A glutamate on a strand of the target sits beside a leucine-rich loop and a long, largely nonpolar helix. Together they form the site for a 93-residue minibinder on a fucolectin tachylectin-4 pentraxin-1 domain-containing protein from Cyprinoidei.

Target sequence: MHRTKSLHSLLLIICFTQMYITIEKRRYFHFITTLKSCPVQNAALWGKTSQSSNYLQSGPELALDGLLTSWTHTNTETNPWWRVDLLKVYRVNRVTITNRPGNGLRINGAVIRIGNFLDIYKNRICAVISTLADGATATFSCGGMEGRYMIVHIPGDQKILSLSEAGVYGYLAGNSKKCLVKT

Starting binder: MFLGIDLSNLSPEDQARWRRIDAQLEQLRGAPPELRRIIERGLAEGQTLTAIFRQVLAYAAAHGIEVTEEDLQRARAFNRELRDARHKLVEAQ

Predicted starting complex, target first:
Amino acid sequence: MHRTKSLHSLLLIICFTQMYITIEKRRYFHFITTLKSCPVQNAALWGKTSQSSNYLQSGPELALDGLLTSWTHTNTETNPWWRVDLLKVYRVNRVTITNRPGNGLRINGAVIRIGNFLDIYKNRICAVISTLADGATATFSCGGMEGRYMIVHIPGDQKILSLSEAGVYGYLAGNSKKCLVKT
Amino acid sequence: MFLGIDLSNLSPEDQARWRRIDAQLEQLRGAPPELRRIIERGLAEGQTLTAIFRQVLAYAAAHGIEVTEEDLQRARAFNRELRDARHKLVEAQ
């Protein structure tokens, strides 16, 4: 009984992970060959993450696992930031942000930026998060802004940045022909 | 070989890592069809990872499958390993 329940839990989580890696490889190939539609996939899923500082074990990759019981966490600092490098330039349709459970007011005033510069302040602003409830998800339209980086940062002193999930939904820049065949 | 991907440009250690990852993924042959549909539909519709995972947990609860904190820690460790292995594969291309 106990061993069977643990095996099923591992299978559910591995199945979730397997679908991400399979879909990235197989679905991209299919869409290139069919040119039928261009699903808006989470380009952040396999990106390289970083943040300005790590509080304990709450590293930047925790924004990309979908697990509600874990989140990113910077130290208390001036102008904390979190960044995902999408590894290629994407035309970003929308960004999603899921706030941590508890202490949700900390995210108020966070700025979302899209661009190609390592200097976070040189990148264009997509949106500002005015408020976002504990554990809630908000969607921000970025109107096709192009960028390799998506950044969330909080201006000001004595700030903490925490994210349960960050998503970047768009398509590769330069593959616009595939998305123009959309019916 | 993993998902038909050529691993020959990786170190022997990284090739062995991919073989271990592949062995863990073989358990997907027994994955319930409804769970697979939840995940596939969620991804196709552009749902967030959090939204998809909530549906996976609801499936587990409906079927009497307990997901413990230890299970979640193992999943996080596996995802970190898979992400690192994938990044190294991309770099080797």

All structures and binding outcomes here are predictions, with no measurements behind them. Each round edits the reference, meaning the best binder so far.

## Round 1

With lysine in place of Leu49, does the binder become less sticky? The leucine nestles against target Phe16, Tyr20, Leu45, Asp65 and Glu165, and its backbone hydrogen-bonds to Glu165.

Yes, it is predicted to be far less sticky, and the edit is dropped. No reliable pose emerges. Despite the nearby acids, this spot probably needs nonpolar bulk more than a positive charge.

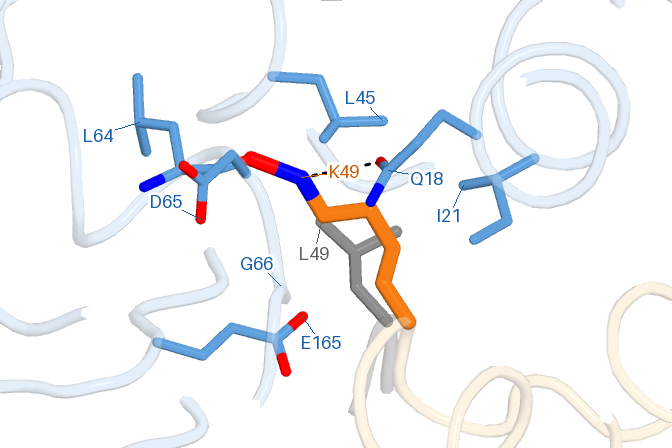
Lysine (orange) in place of Leu49 (gray), with target residues including Leu45, Asp65 and Glu165 in blue. These views use one predicted model apiece and draw its polar contacts as dashes; some don't hold up in repeat predictions, and the text doesn't count them.

## Round 2

Can a variant with arginine in place of Leu49, facing the same target residues, out-bind the reference?

No, it is predicted to fall far short, and leucine stays. The pose is again uncertain. Arginine pairs well with carboxylates, but burying its charge here likely costs more than any pairing repays.

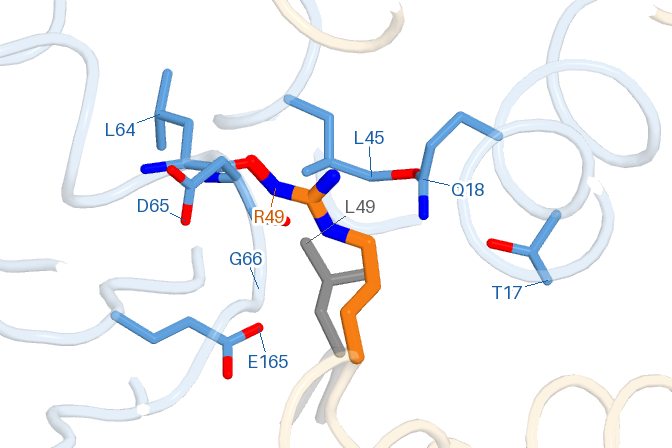
Arginine in place of Leu49, with target Leu45, Asp65 and Glu165.

## Round 3

Is proline in place of Leu49, whose backbone bonds to target Glu165, predicted to be an improvement?

No, it is a large step backward and is discarded. There is no dependable pose to inspect, but proline lacks both leucine's reach and an amide hydrogen, so it plausibly sacrifices packing and the backbone bond together.

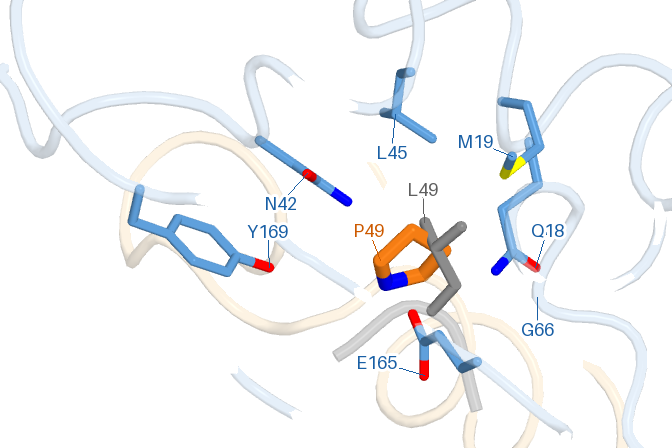
Proline in place of Leu49, with target Leu45, Glu165 and Tyr169.

## Round 4

Binder Ile52 rests on target Phe16. With tryptophan in place of Ile52, how does affinity compare with the reference?

Predicted affinity falls short, so isoleucine remains. The tryptophan meets target Ile14 and Cys15 in a shifted pose. New contacts form with target Ile13 and Ile23, while others with Phe16, Tyr20 and Leu68 disappear. The large ring may not fit the original arrangement.

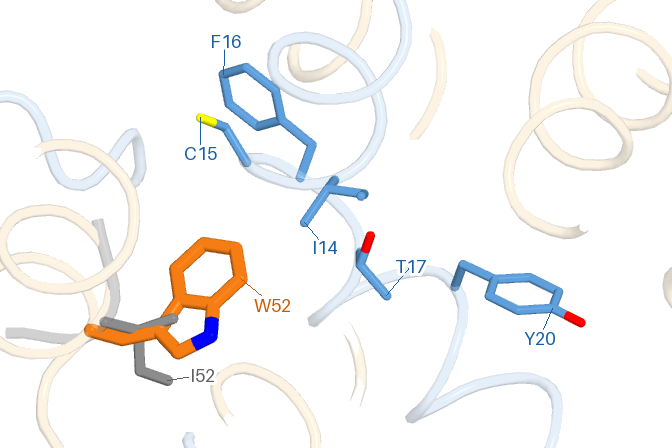
Tryptophan in place of Ile52, with target Ile14, Cys15 and Phe16.

## Round 5

Binder Ala75 touches target Ile13. How does valine in place of Ala75 affect binding?

It is expected to roughly match the reference and is not adopted. The pose shifts, and valine reaches target Leu12, Phe16 and Leu67 while binder Ile39 leaves Phe16. Gain and loss may cancel.

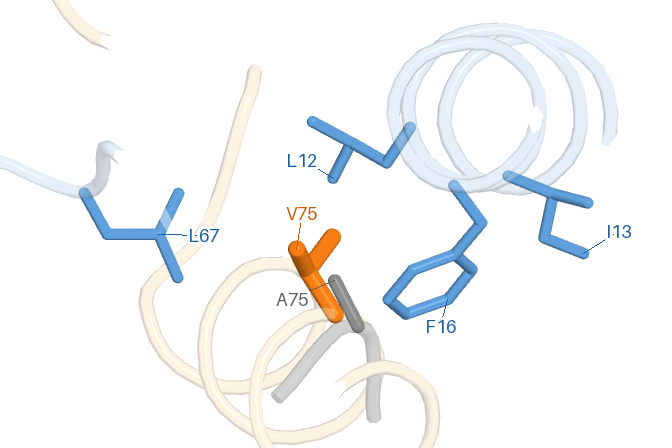
Valine in place of Ala75, with target Leu12, Ile13, Phe16 and Leu67.

## Round 6

Do leucine in place of Gln24, methionine in place of Leu72 and methionine in place of Leu82 together help, hurt or change nothing? Gln24 grazes target Ile14, and Leu72 grazes target Ile13, Leu67 and Thr69. Leu82 sits against target Thr17, Ile21 and Trp46.

They hurt predicted binding badly, and none is kept. No trustworthy pose results. Leu82 has the most packing to lose, but the damage cannot be assigned to one edit.

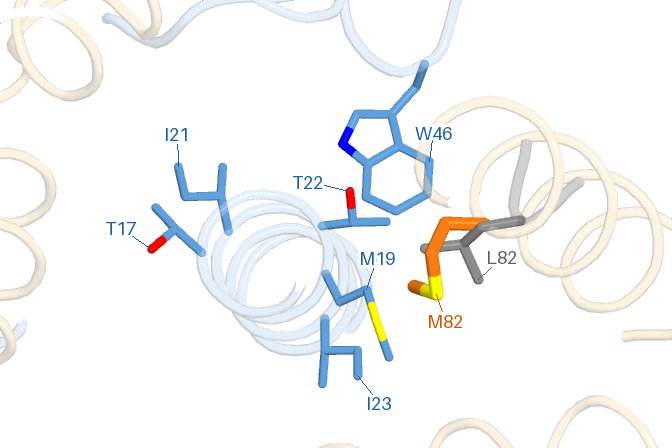
Methionine in place of Leu82, with target Thr17, Ile21 and Trp46.

## Round 7

Binder Asp71 lies against target Ser9. With serine in place of Asp71, does the binder become less sticky?

No, it is predicted to be stickier and becomes the reference. The new serine only brushes target Ser9. As the pose shifts, binder Leu3 and Leu25 reach target Tyr20, and Leu25 also meets Thr17, though some packing on target Phe16, Tyr20 and Leu67 is lost. Removing a charge beside the nonpolar target helix may let the partners settle more comfortably.

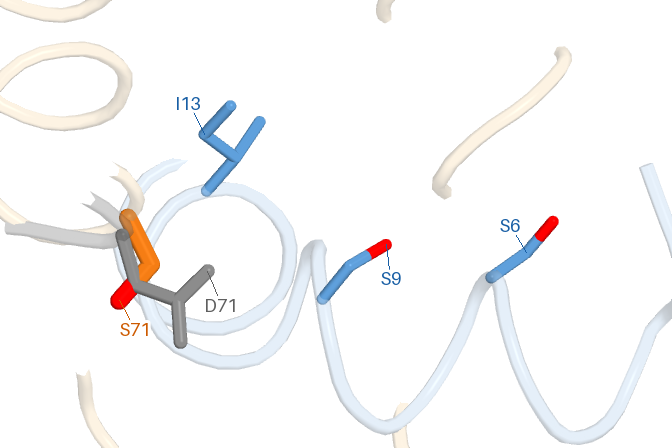
Serine in place of Asp71, with target Ser6, Ser9 and Ile13.

## Round 8

Ile65, in a binder loop, leans on target His8. Can a variant with serine in place of Ile65 out-bind the new reference?

No, its computed binding is far weaker, and it is set aside. Serine touches target Leu10 in a shifted pose, and the binder's N-terminal region loses contacts with target Tyr20 and Ile21. A larger nonpolar side chain here probably helps hold the target helix in position.

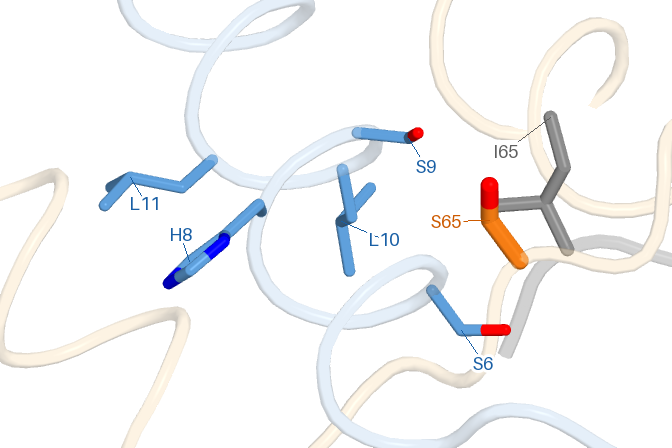
Serine in place of Ile65, with target His8 and Leu10.

## Round 9

Is glutamine in place of Phe53 predicted to improve on the reference? This ring on the binder's third helix contacts target Leu12, Cys15, Phe16, Met19, Gly66 and Leu67.

No, it is a major step backward, so phenylalanine stays. The binder takes a different pose, with glutamine against target Leu67 and Leu68 and hydrogen-bonded to the latter's backbone. That bond apparently cannot replace a ring bridging the target's helix and loop.

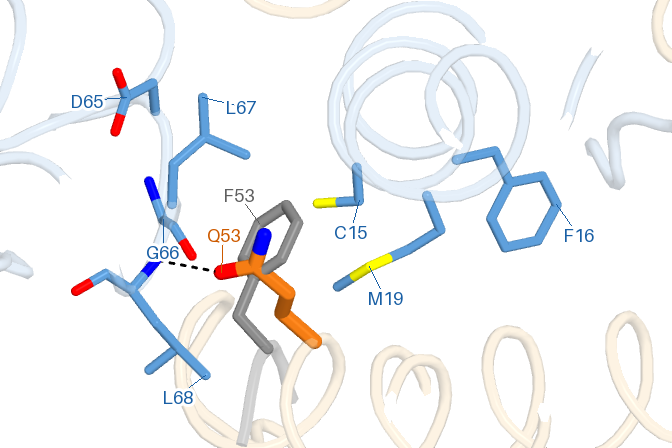
Glutamine in place of Phe53, with target Phe16, Met19, Leu67 and Leu68.

## Round 10

Leu35, on the binder's second helix, touches target Cys15. How does affinity compare with arginine in place of Leu35?

It is predicted to fall below the reference, which stands. Arginine lies against target Leu11, the pose moves, and contacts with target Gln18 and Tyr20 are lost. A charged group probably suits this greasy stretch poorly.

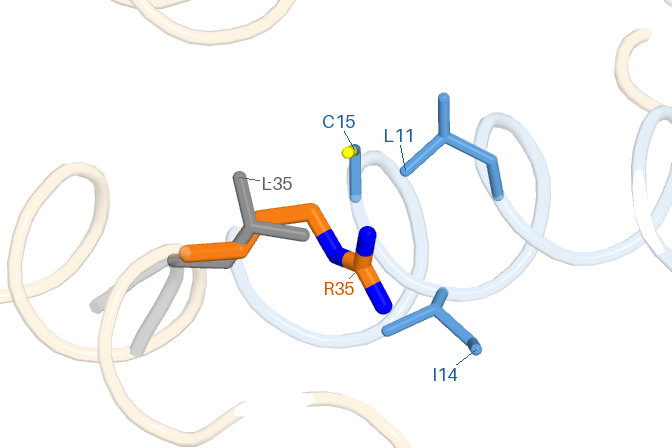
Arginine in place of Leu35, with target Leu11, Ile14 and Cys15.

## Round 11

What is the joint effect of valine in place of Leu28, valine in place of Ile65 and lysine in place of Phe78? Leu28 contacts target Thr17, Ile65 target His8, and Phe78 target Ile13 and Phe16.

The variant is predicted to underperform by a wide margin and is dropped. Val28 meets target Leu10 and Ile14, Val65 meets target His8 and Leu11, and Lys78 hardly reaches target Ile13. Contacts with target Tyr20 and Ile21 also go. Trading a ring for a charge is a plausible cause, though the edits are not tested separately.

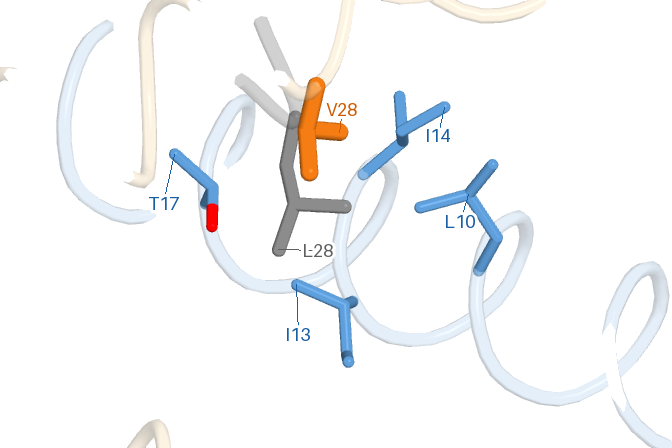
Valine in place of Leu28, with target Leu10, Ile14 and Thr17.

## Round 12

Are glutamate in place of Leu49, alanine in place of Leu82 and leucine in place of Arg86 helpful, harmful or neutral? Leu49 now touches target Met19, Leu45 and Glu165. Leu82 and Arg86 both contact target Tyr20 and Trp46, and Arg86 pairs with target Glu24.

They are very harmful to predicted binding and are not retained. No credible pose is found. An acid beside target Glu165 may be repelled, and alanine offers little packing, but neither can be singled out.

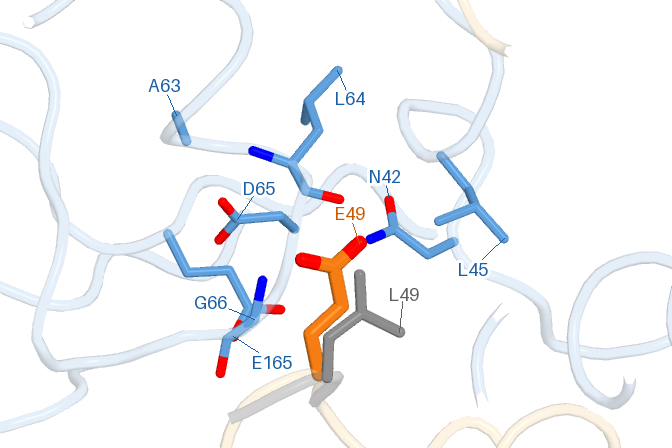
Glutamate in place of Leu49, laid onto the reference's pose, with target Leu45, Asp65 and Glu165.

## Round 13

With tyrosine in place of Arg86, does the binder lose stickiness? This fourth-helix arginine lies on target Tyr20 and Trp46 and forms a salt bridge with Glu24, but sits close to the target's positive Arg27.

No, it gains predicted stickiness and becomes the reference. Tyrosine keeps the contact with target Trp46, while some packing elsewhere is lost. An aromatic partner for the tryptophan and relief from charge repulsion seem to outweigh the missing salt bridge.

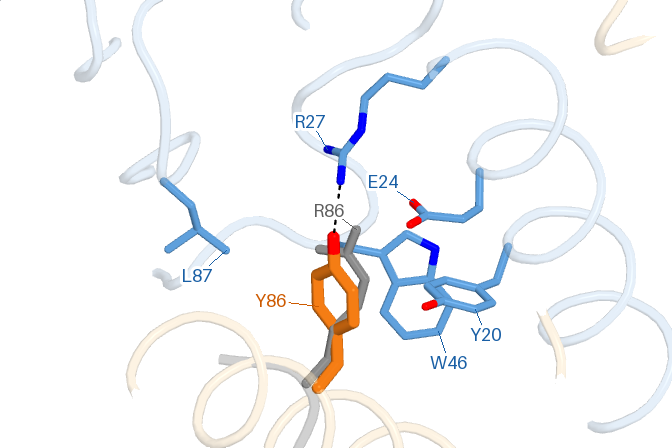
Tyrosine in place of Arg86, with target Glu24, Arg27 and Trp46.

## Round 14

Can a variant with leucine in place of Ile39, glutamine in place of Leu43 and isoleucine in place of Thr50 out-bind the reference? Ile39 touches target Cys15 and Gln18, and Leu43 touches target Met19 and Thr22. Thr50 hydrogen-bonds to target Glu165 through both side chain and backbone.

Yes, it is predicted to, and all three edits carry forward. In a shifted pose, Leu39 meets target Ile13, Thr17 and Ile21, and Gln43 meets target Gln18 and Ile21. Ile50 keeps the backbone bond and tucks against target Gly66, Leu67, Leu68, Thr98, Ser164 and Glu165. That packing may repay the lost hydroxyl bond, but the gain belongs to the set.

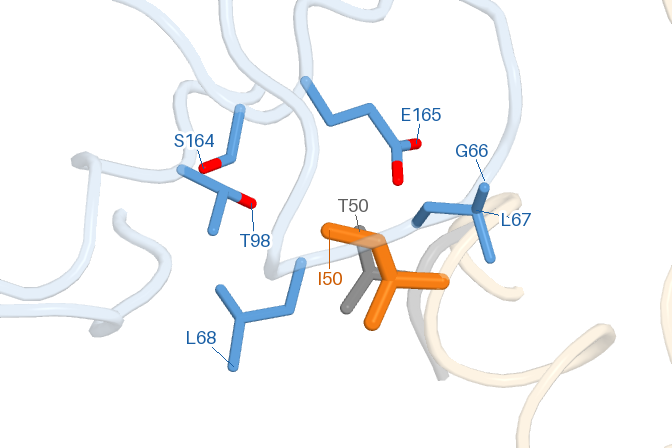
Isoleucine in place of Thr50, with target Leu67, Leu68, Thr98 and Glu165.

## Round 15

Is tyrosine in place of Ile50, now lodged between the target's Leu67 loop and the neighbouring strands, a predicted improvement?

No, it is a step backward, and isoleucine stays. Tyrosine retains the backbone bond to target Glu165 but rests only on Leu68, and binder Leu49 loses target Leu45. The ring is probably too large for the hollow that isoleucine fills.

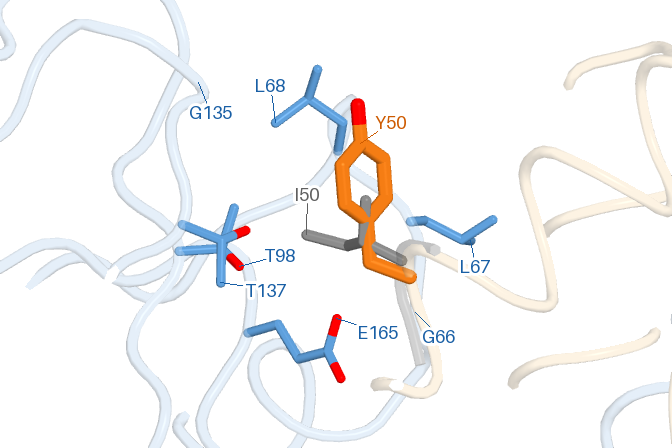
Tyrosine in place of Ile50, with target Leu68, Thr98 and Glu165.

## Round 16

Binder Asn79 contacts target Cys15 and Phe16 and hydrogen-bonds to the Cys15 backbone. How does affinity compare with phenylalanine in place of Asn79?

Modelled affinity falls short of the reference, and the edit is dropped. The ring only skims target Cys15, and the shifted pose loses contacts with target Ser9, Leu10 and Ile13. The vanished hydrogen bond may have helped position the target helix.

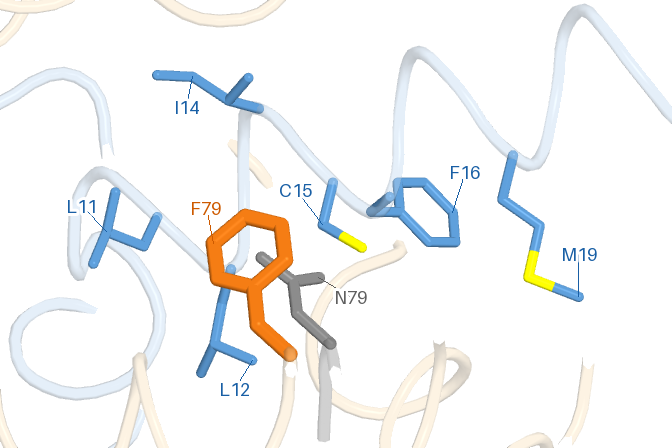
Phenylalanine in place of Asn79, with target Cys15, Phe16 and Met19.

## Round 17

Binder Val56 sits against target Ile14. What does leucine in place of Val56 do to binding?

It is expected to perform about like the reference, which is unchanged. Leucine meets target Cys15 as the pose moves. Binder Glu26 gains a salt bridge with target Arg27, while contacts with target Ser9, Leu12 and Ile13 are lost, in what looks like an even trade.

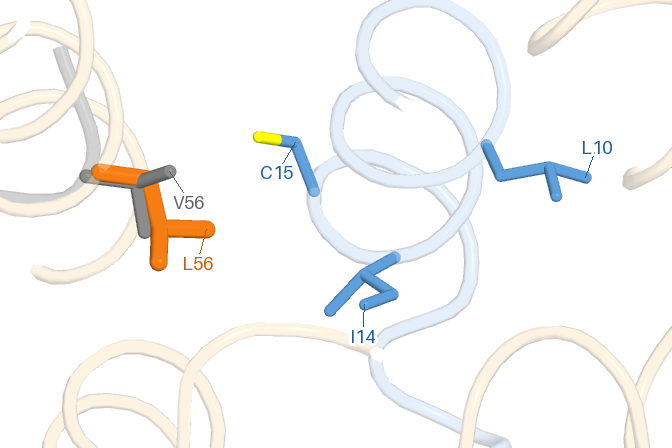
Leucine in place of Val56, with target Leu10, Ile14 and Cys15.

## Round 18

Does leucine in place of Asn79, which touches target Phe16 and bonds to the Cys15 backbone, help, hurt or make no difference?

It hurts predicted binding, so asparagine remains. Leucine touches target Cys15 but offers no side-chain hydrogen bond, and contacts with target Met19, Ile21 and Leu87 disappear elsewhere. Since leucine is close to asparagine in size, the missing bond explains both edits here better than bulk does.

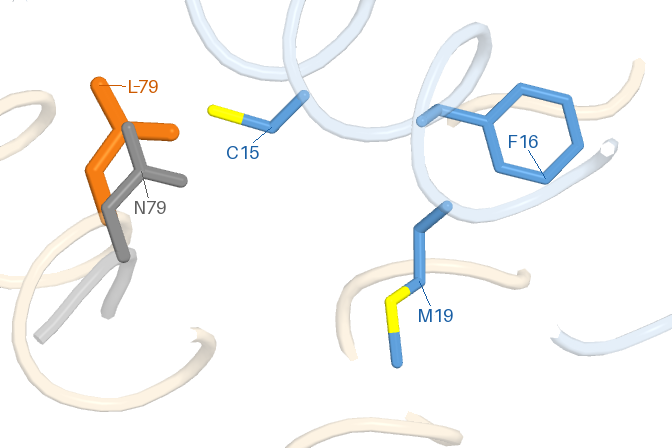
Leucine in place of Asn79, with target Cys15, Phe16 and Met19.

## What the predictions favor

The best design comes from round 14 and is predicted to bind far better than the start. It carries Leu39, Gln43, Ile50, Ser71 and Tyr86.

Final binder: MFLGIDLSNLSPEDQARWRRIDAQLEQLRGAPPELRRILERGQAEGQTLIAIFRQVLAYAAAHGIEVTEESLQRARAFNRELRDAYHKLVEAQ

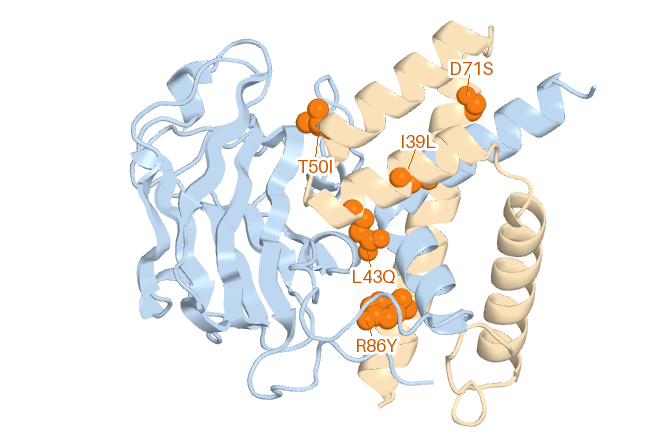
The final complex, with the target pale blue, the binder pale orange and side chains that differ from the start as orange spheres.

The predictions favor a nonpolar core on the binder's third helix. Leu49 and Ile50 fit beside target Glu165 and bond to it through their backbones, while Phe53 bridges the target's helix and Leu67 loop. Binder Leu35 and Ile65 supply aliphatic cover along that helix. On the binder's fourth helix, the preferences are a small neutral residue at 71, a hydrogen-bonding asparagine at 79 and a tyrosine at 86 against target Trp46. Binder positions 56 and 75 tolerate somewhat larger aliphatic side chains without predicted benefit.

They disfavor charge or proline at binder position 49, bulky rings at 50 and 52, polar or charged replacements at 35, 53 and 65, and nonpolar replacements that remove the hydrogen bond at 79.